The binder covered a patch of strands, loops and a short stretch of helix on a DUF7878 domain-containing protein from Actinomycetes. A phenylalanine, a proline and a cysteine gave this surface a nonpolar middle, bordered by acidic side chains and exposed backbone. The binder, a 70-residue miniprotein, lay against it with its second and third helices.

Target sequence: MRLEYREVNADDLVGSTVADYLVNIEAFFEVLDGGDTIYAEPCFPVTELARELFRWVSLEEEPTSDFYFSSLSFGEVGALTMSRELDGWVVSSIFTPEVKSSPRSWSELHSRIGEFIENVYRDVLRLGVSPDLIRS

Starting binder sequence: SPKISYTEEELEELAKALIREMVENGELVVDVLKQKIRKHARKMVVPAAYLFYLLMKKYYKEAKAELEAQ

Structure prediction before any mutation:
Amino acid sequence: MRLEYREVNADDLVGSTVADYLVNIEAFFEVLDGGDTIYAEPCFPVTELARELFRWVSLEEEPTSDFYFSSLSFGEVGALTMSRELDGWVVSSIFTPEVKSSPRSWSELHSRIGEFIENVYRDVLRLGVSPDLIRS
Amino acid sequence: SPKISYTEEELEELAKALIREMVENGELVVDVLKQKIRKHARKMVVPAAYLFYLLMKKYYKEAKAELEAQ
């Protein structure tokens, strides 16, 4: 399972608040499982997702609650979801309810989340924006 | 529900039509752009969705520049 994106950009960025940066640094986002795309979204607020994931994984060694992406960019909660099921952690989206990832260990999911956060951190820095907003 | 595969020409025609509609309705703004991109791309196979996203962004920028040059 991987969280990937391309074409990260700040083309629509207006203003200089933290919220402006979180919602207007966007990319074409994909969730991949074994080479299959289970969710793809253009104009995805990857920086906002990175911040919410950072907060979630920082609560405990392994979270006791599921992750539901709550974003200013979507009217619905759960554009990305990480749920503990009997056999492991499952990644899904409310926008593709017919498909979800295979169950993964927390160690694997945590590693993939960490990779995503680091990639976003680097790309935000490259765009000339302080990536410390991800840790705020 | 099955995803739709589009040719490049079909995606160009769709993107141009959507941008023209936005201009005609006085809705050539980023929020409407993102809504239309997301709505249509979710029905497409990934390669089509990606190209459609790029075309919509391109034609939006061109239409904005033309409108501001008037």
């Amino acid at each position: 399972m991987r969280l990937e994106y391309r074409e990260v950009n700040a083309d629509d960025l207006v203003g200089s608040t933290v919220a402006d940066y979180l919602v207007n640094i966007e990319a074409f986002f994909e969730v991949l499982d074994g080479g299959d795309t289970i969710y793809a979204e253009p104009c995805f607020p990857v920086t906002e997702l990175a911040r919410e994931l950072f907060r979630w994984v920082s609560l405990e060694e392994e979270p006791t609650s599921d992750f539901y992406f709550s974003s200013l960019s979507f009217g619905e909660v759960g554009a990305l979801t990480m749920s503990r099921e009997l056999d492991g952690w499952v990644v899904s989206s409310i926008f593709t309810p017919e498909v979800k990832s295979s169950p993964r260990s927390w160690s694997e999911l945590h590693s993939r989340i960490g990779e995503f956060i680091e990639n976003v951190y680097r790309d935000v820095l490259r765009l000339g924006v302080s990536p410390d907003l991800i840790r705020s | 529900s099955p995803k739709i595969s589009y040719t490049e020409e079909e995606l160009e025609e769709l993107a141009k039509a959507l941008i023209r509609e936005m201009v005609e309705n006085g809705e050539l703004v980023v929020d409407v752009l993102k809504q239309k991109i997301r709505k249509h791309a979710r029905k497409m196979v990934v390669p089509a969705a990606y190209l459609f996203y790029l075309l919509m962004k391109k034609y939006y920028k061109e239409a904005k520049a033309e409108l501001e040059a008037q």

All structures were computed rather than measured, as was each verdict on whether binding rose, fell or held steady. Every mutant was made from the best design so far, called the incumbent, and compared with it.

## Mutant 1: positions 3 and 57

In p.Lys3His + p.Lys57Glu, two binder lysines were replaced. Lys3, in a loop, had only grazed target Thr96, while Lys57, on helix 3, had formed salt bridges with target Asp11 and Asp12. The pair was predicted to diminish binding sharply, and the binder could not be placed reliably. Repulsion between Glu57 and the aspartates was a plausible cause, although neither mutation was tested alone.

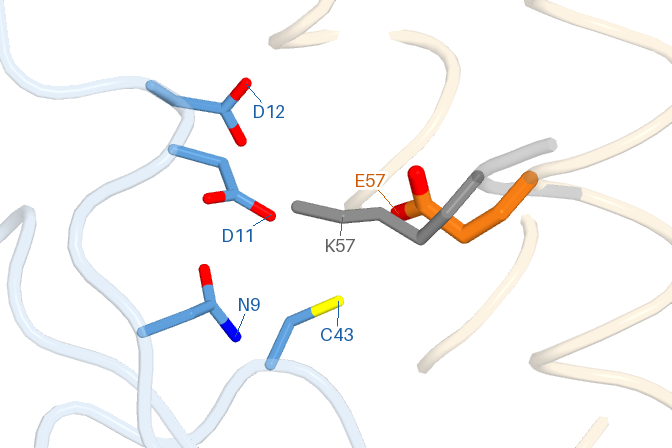
The p.Lys57Glu site near target Asn9, Asp11 and Asp12, with the old side chain gray, the new one orange and target residues blue. These views use one predicted model apiece and draw its polar contacts as dashes; the text follows the consensus of the predictions, so the two can differ.

## Mutant 2: position 54

The mutation p.Leu54Gln put an amide on helix 3 where leucine had rested against target Glu7. Predicted binding stayed about level, and the incumbent was kept. Gln54 hydrogen-bonded to Glu7, and binder Arg38 gained a hydrogen bond to target Ser73. Such bonds may add little when they replace bonds to water.

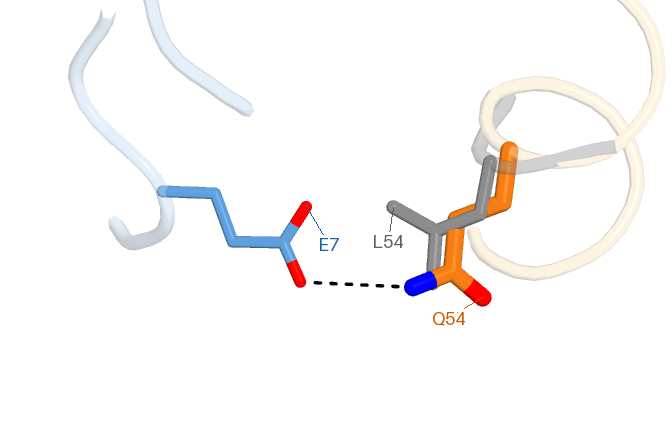
The p.Leu54Gln site beside target Glu7.

## Mutant 3: position 34

With p.Lys34Gly, helix 2 gave up a side chain that had hydrogen-bonded to target Asn24, formed a salt bridge with Glu26 and touched Cys43. The modelled interaction became far weaker, and no dependable binding arrangement emerged. Losing those contacts probably mattered, and glycine may also have loosened the helix.

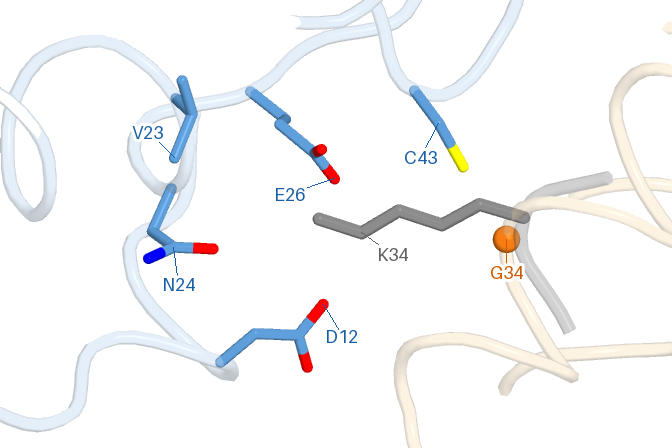
The p.Lys34Gly site with target Asn24, Glu26 and Cys43.

## Mutant 4: position 38

Binder Arg38, changed by p.Arg38Met, had reached from helix 2 to hydrogen-bond with the target backbone at Cys43 and Ser73 and to lie against Phe74. The modelled interface deteriorated greatly. Methionine touched target Glu41 and Phe74 but had no hydrogen-bond donor on its side chain, which suggested that packing could not replace the bonds to the backbone.

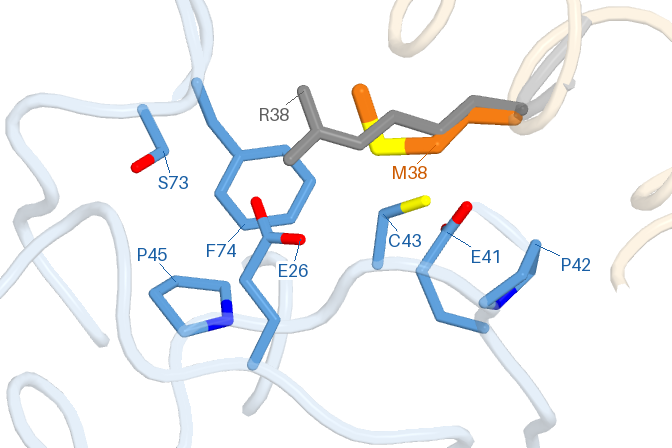
The p.Arg38Met site among target Glu41, Cys43, Ser73 and Phe74.

## Mutant 5: position 49

The mutation p.Ala49Leu enlarged a helix 3 residue that had sat against target Phe28. Predicted binding fell steeply. Leucine reached target Pro42 as well as Phe28, but binder Lys34, Ile37 and Arg38 lost their respective contacts with target Asn24, Cys43 and Phe74. The added bulk seemed to wedge helix 2 out of position.

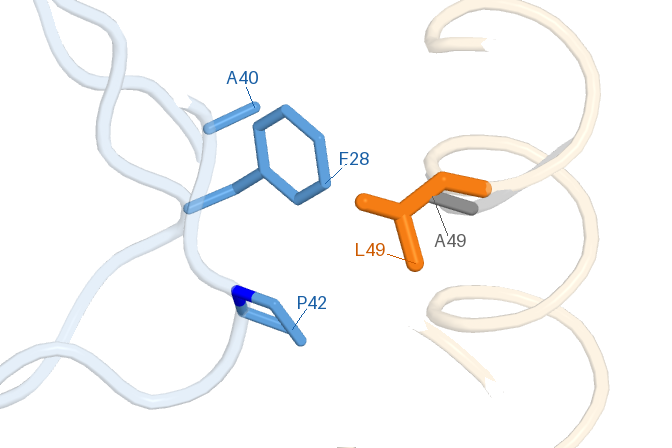
The p.Ala49Leu site facing target Phe28, Ala40 and Pro42.

## Mutant 6: position 54

In p.Leu54Val, a shorter, branched residue replaced the leucine that had touched target Glu7. The modelled interaction was essentially unchanged, so the starting design remained the incumbent. Val54 made no lasting target contact, while binder Arg38 again gained a hydrogen bond to target Ser73. Together with the glutamine result, this implied that position 54 contributed little.

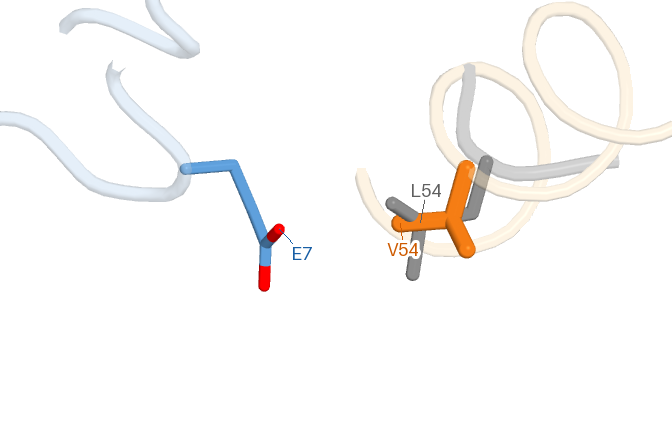
The p.Leu54Val site next to target Glu7.

## Mutant 7: position 50

The mutation p.Tyr50Phe removed the hydroxyl from a helix 3 tyrosine that had lain against target Arg6, Glu7 and Phe28 and hydrogen-bonded to Glu7. It was predicted to boost binding, and this mutant became the incumbent. Phenylalanine kept the same packing partners without the hydrogen bond. That bond was apparently dispensable, but the contacts did not explain the gain.

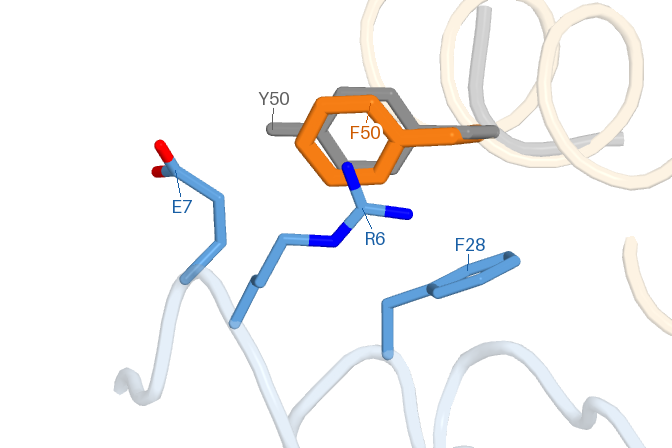
The p.Tyr50Phe site with target Arg6, Glu7 and Phe28.

## Mutant 8: position 37

With p.Ile37Glu, an acid replaced the helix 2 isoleucine that had covered target Pro42 and Cys43. The modelled interface deteriorated severely, leaving the binder's placement uncertain. A carboxylate is costly to strip of water, and this nonpolar spot probably offered nothing in return.

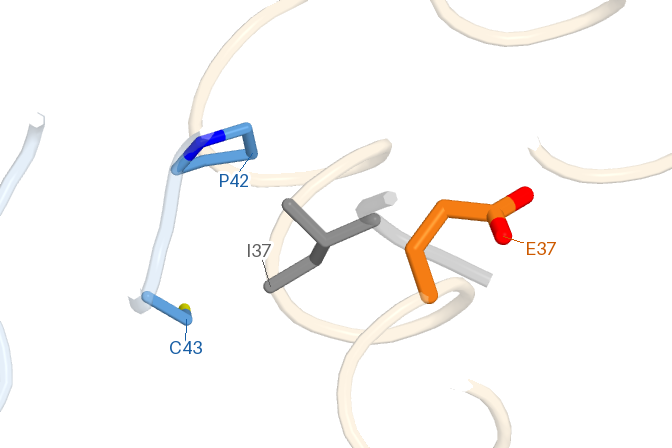
The p.Ile37Glu site over target Pro42 and Cys43.

## Mutant 9: position 53

Binder Tyr53 on helix 3, altered by p.Tyr53Trp, had hydrogen-bonded to target Asn9 and Glu26 and nestled against Phe28, Pro42 and Cys43. The modelled interaction got stronger, and the mutation was carried forward alongside Phe50.

Tryptophan contacted target Glu7, Ala27, Phe28 and Pro42 without tyrosine's hydrogen bonds. Binder Lys57 traded a salt bridge with target Glu26 for one with Asp11 and a hydrogen bond to Asn9. Binder Lys34 settled against target Glu26, and binder Leu54 left Glu7. Either the broader ring or these rearrangements could have accounted for the gain.

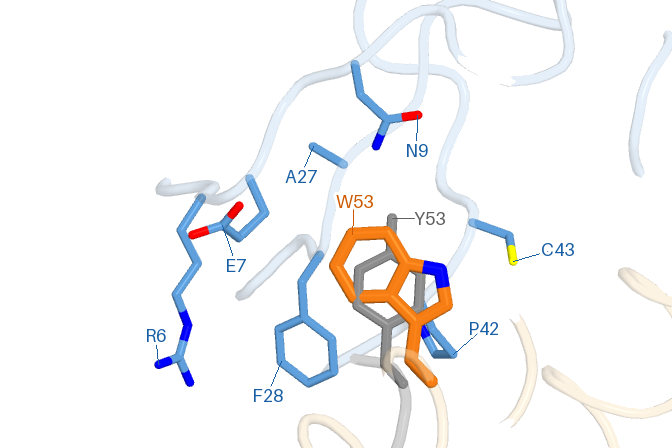
The p.Tyr53Trp site among target Glu7, Asn9, Ala27, Phe28 and Pro42.

## Mutant 10: position 37

The mutation p.Ile37His set a polar ring where isoleucine had touched target Pro42 and Cys43. A large loss of binding was predicted. Histidine kept only Pro42. Binder Arg38 took over the salt bridge to target Glu41 from binder Arg42, and binder Lys34 and Ala41 no longer packed against target Glu26 and Pro42, respectively. As with glutamate, a polar group appeared to suit this spot poorly.

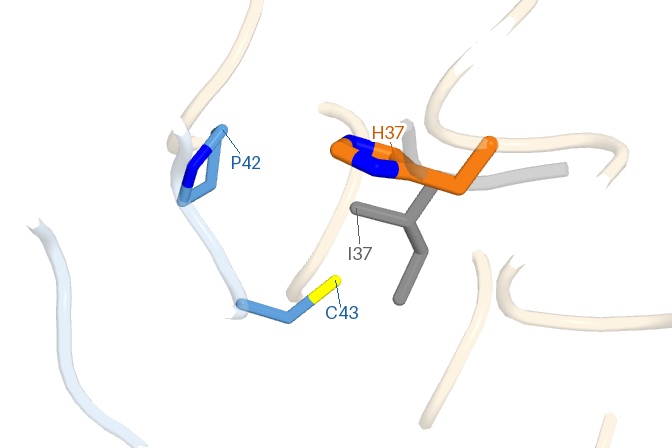
The p.Ile37His site beside target Pro42 and Cys43.

## Mutant 11: positions 3 and 38

Before p.Lys3Ile + p.Arg38Lys, binder Lys3 had brushed target Thr96, and binder Arg38 had touched target Glu41 and Phe74 while hydrogen-bonding to Cys43 and Ser73. The modelled interaction became much weaker. Ile3 made no persistent contact. Lys38 still touched Glu41 and bonded to the Cys43 backbone, but it lost Ser73 and Phe74. Lysine's small amine probably could not span what arginine's broad guanidinium had, though a contribution from position 3 was not excluded.

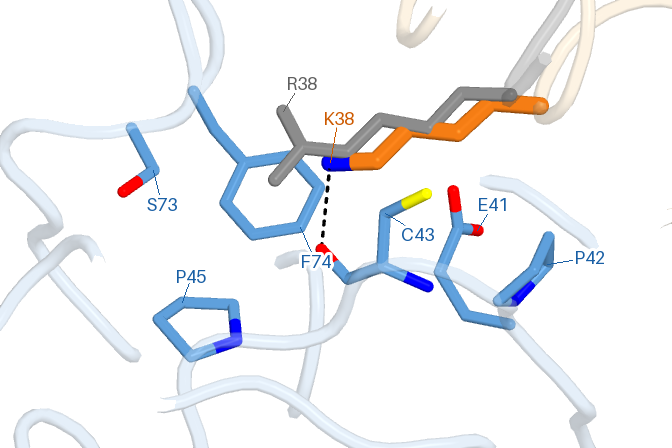
The p.Arg38Lys site with target Glu41, Cys43, Ser73 and Phe74.

## Mutant 12: positions 34 and 53

The pair p.Lys34Arg + p.Trp53Tyr lengthened a basic side chain and restored the original tyrosine. Binder Lys34 had engaged the target's Val23 backbone, Asn24, Glu26 and Cys43, and binder Trp53 had touched target Glu7, Ala27, Phe28 and Pro42. The modelled interface improved, giving a new incumbent.

Arg34 kept the Asn24 hydrogen bond, the Glu26 salt bridge and the Cys43 contact, while Tyr53 recovered its hydrogen bonds to target Asn9 and Glu26. This design differed from mutant 7 only by Arg34, so arginine appeared beneficial alongside Tyr53, perhaps by meeting Asn24 and Glu26 with better geometry. It was never tried alongside Trp53.

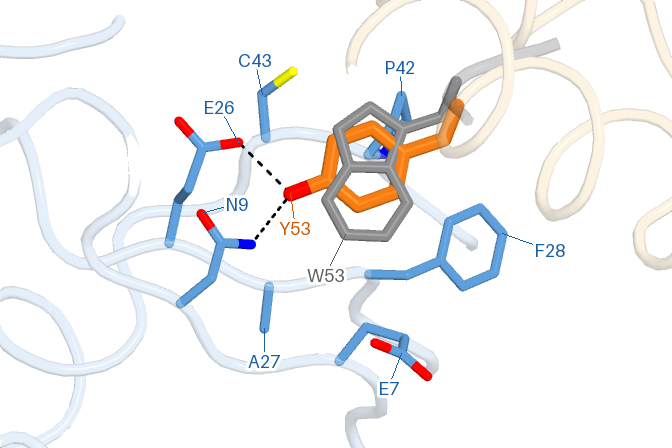
The p.Trp53Tyr site among target Asn9, Glu26, Phe28, Pro42 and Cys43.

## Mutant 13: position 50

In p.Phe50Glu, an acid replaced the ring that had rested on target Arg6, Glu7 and Phe28. Predicted binding hardly moved, and Phe50 was retained. Glu50 still touched Arg6 and Phe28 and formed a salt bridge with Arg6, but it also lay near the negative charge of Glu7. The gains and losses may have cancelled.

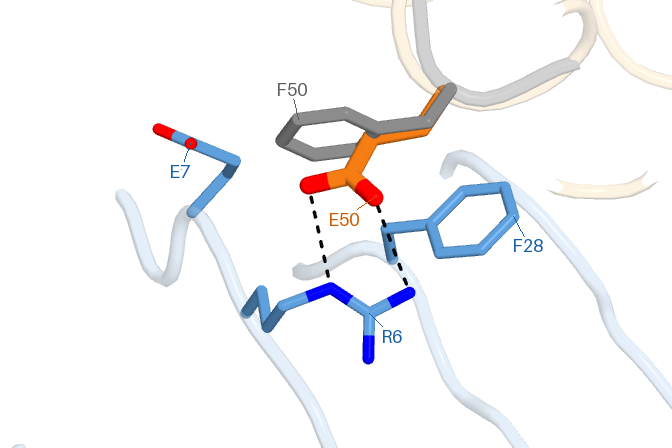
The p.Phe50Glu site facing target Arg6, Glu7 and Phe28.

## Mutant 14: position 1

The mutation p.Ser1Asn changed the binder's first residue, which had made no sustained contact with the target. The modelled interaction remained much the same, and the incumbent stood. Asparagine found no lasting partner either, as might be expected in a loop away from the interface.

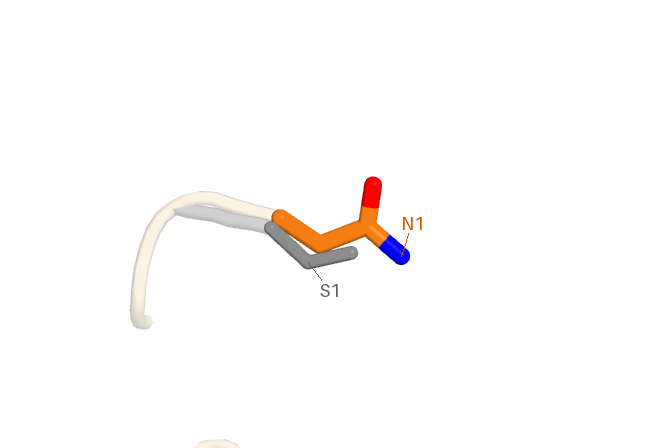
The p.Ser1Asn site, with no target residue near enough to be drawn.

## Mutant 15: position 38

With p.Arg38Leu, a branched hydrocarbon replaced the arginine that had touched target Glu41 and Phe74 and bonded to the Cys43 and Ser73 backbone. This was predicted to diminish binding greatly. Leucine touched only target Glu41 and Pro42. Like the methionine and lysine mutants, it pointed to a need for arginine's reach and hydrogen bonding.

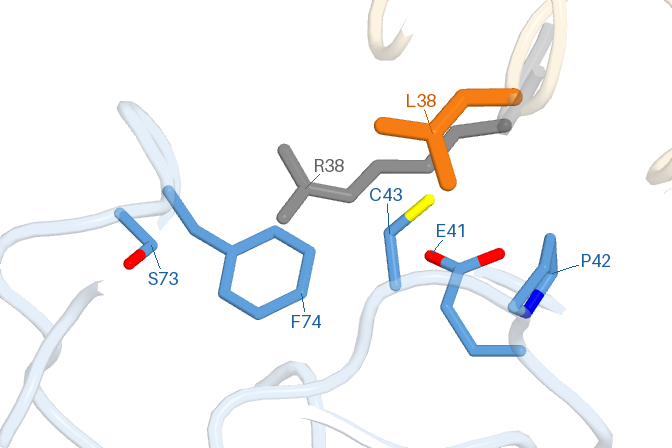
The p.Arg38Leu site with target Glu41, Pro42, Cys43, Ser73 and Phe74.

## Mutant 16: positions 42 and 53

Both contacting helices changed in p.Arg42Phe + p.Tyr53His. Binder Arg42 had formed a salt bridge with target Glu41 and leaned on Phe95. Binder Tyr53 had bonded to target Asn9 and Glu26 and covered Ala27, Phe28, Pro42 and Cys43. The modelled interface deteriorated drastically, and no trustworthy complex was obtained. The missing salt bridge, the smaller and more polar ring at position 53, or both could have been responsible.

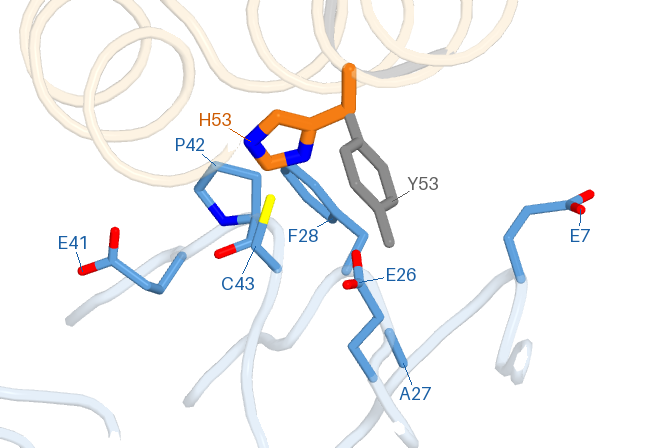
The p.Tyr53His site, overlaid on the incumbent's pose, with target Glu26, Phe28, Pro42 and Cys43.

## Mutant 17: positions 34 and 38

The pair p.Arg34Glu + p.Arg38Lys reversed one charge on helix 2 and preserved another. Binder Arg34 had engaged target Asn24, Glu26 and Cys43, and binder Arg38 had met target Glu41, Cys43, Ser73 and Phe74. Predicted binding dropped far below the incumbent's, with no clear placement on the target. Glu34 probably repelled Glu26, but Lys38 had also featured in mutant 11, so the loss could not be assigned to either alone.

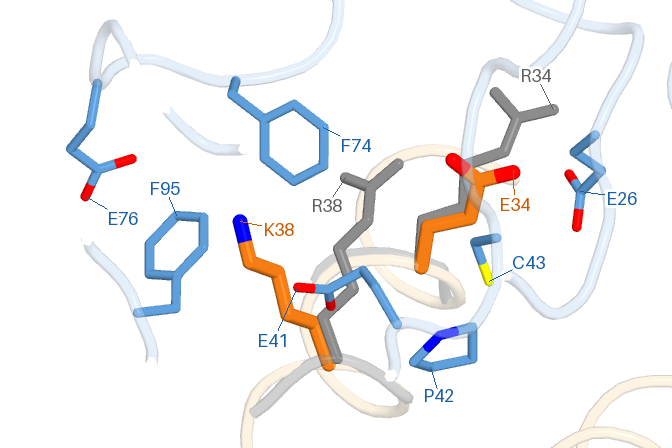
The p.Arg34Glu + p.Arg38Lys sites, overlaid on the incumbent's pose, with target Glu26, Glu41, Cys43 and Phe74.

## Mutant 18: position 53

The mutation p.Tyr53Glu replaced the tyrosine that had lain over target Ala27, Phe28, Pro42 and Cys43 and bonded to Asn9 and Glu26. The modelled interaction got far weaker, and the binder's position became unreliable. The likely reason was that glutamate gave up aromatic packing while bringing a negative charge near Glu26.

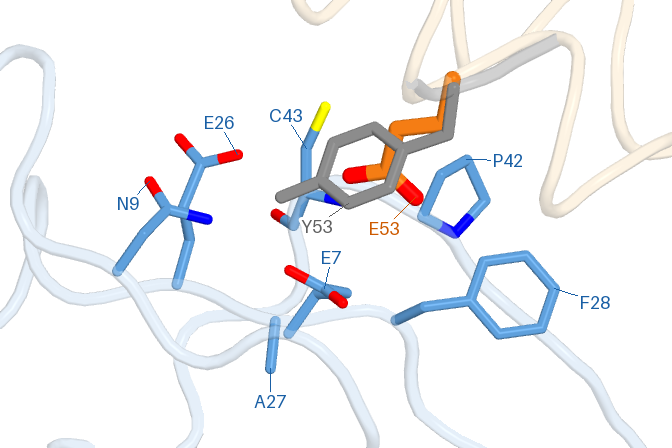
The p.Tyr53Glu site, overlaid on the incumbent's pose, with target Asn9, Glu26, Phe28 and Pro42.

## The final design

Mutant 12 was the best design overall. It carried p.Lys34Arg + p.Tyr50Phe relative to the start and was predicted to bind far better than that design, through a confidently modelled interface.

Final binder sequence: SPKISYTEEELEELAKALIREMVENGELVVDVLRQKIRKHARKMVVPAAFLFYLLMKKYYKEAKAELEAQ

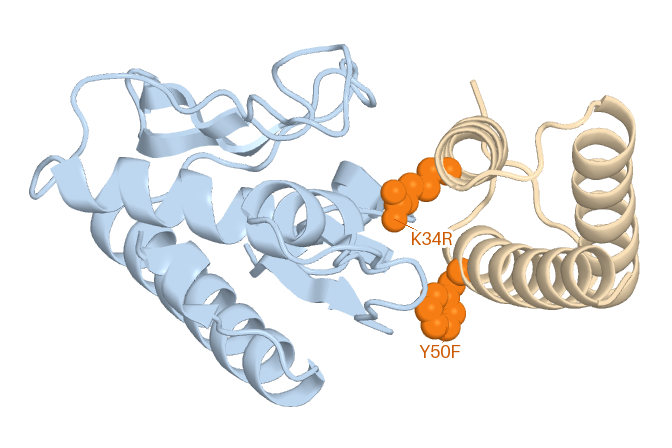
The whole final complex, with the target pale blue, the binder pale orange and the side chains that differ from the start as orange spheres.

## What the predictions favored

On helix 2, the predictions favored arginine at binder position 34, facing target Asn24 and Glu26, and at 38, bonding to the target backbone at Cys43 and Ser73. Between them they favored nonpolar isoleucine at 37, over target Pro42 and Cys43. On helix 3, they favored small alanine at 49 and a large aromatic residue, tyrosine or tryptophan, at 53, both against target Phe28. Phenylalanine was preferred to tyrosine at 50, although glutamate did about as well as phenylalanine. Positions 1 and 54 tolerated the mutations tried.

Binder Arg42, Lys57 and Lys61 paired with the target's acidic border, but the first two were changed only in double mutants and the last was never changed, so their separate worth stayed uncertain. The predictions argued against glycine at 34, polar residues at 37, replacing arginine at 38, extra bulk at 49 and an acid at 53. With less certainty, they also argued against acids at 34 and 57, where the binder faced the target's own carboxylates.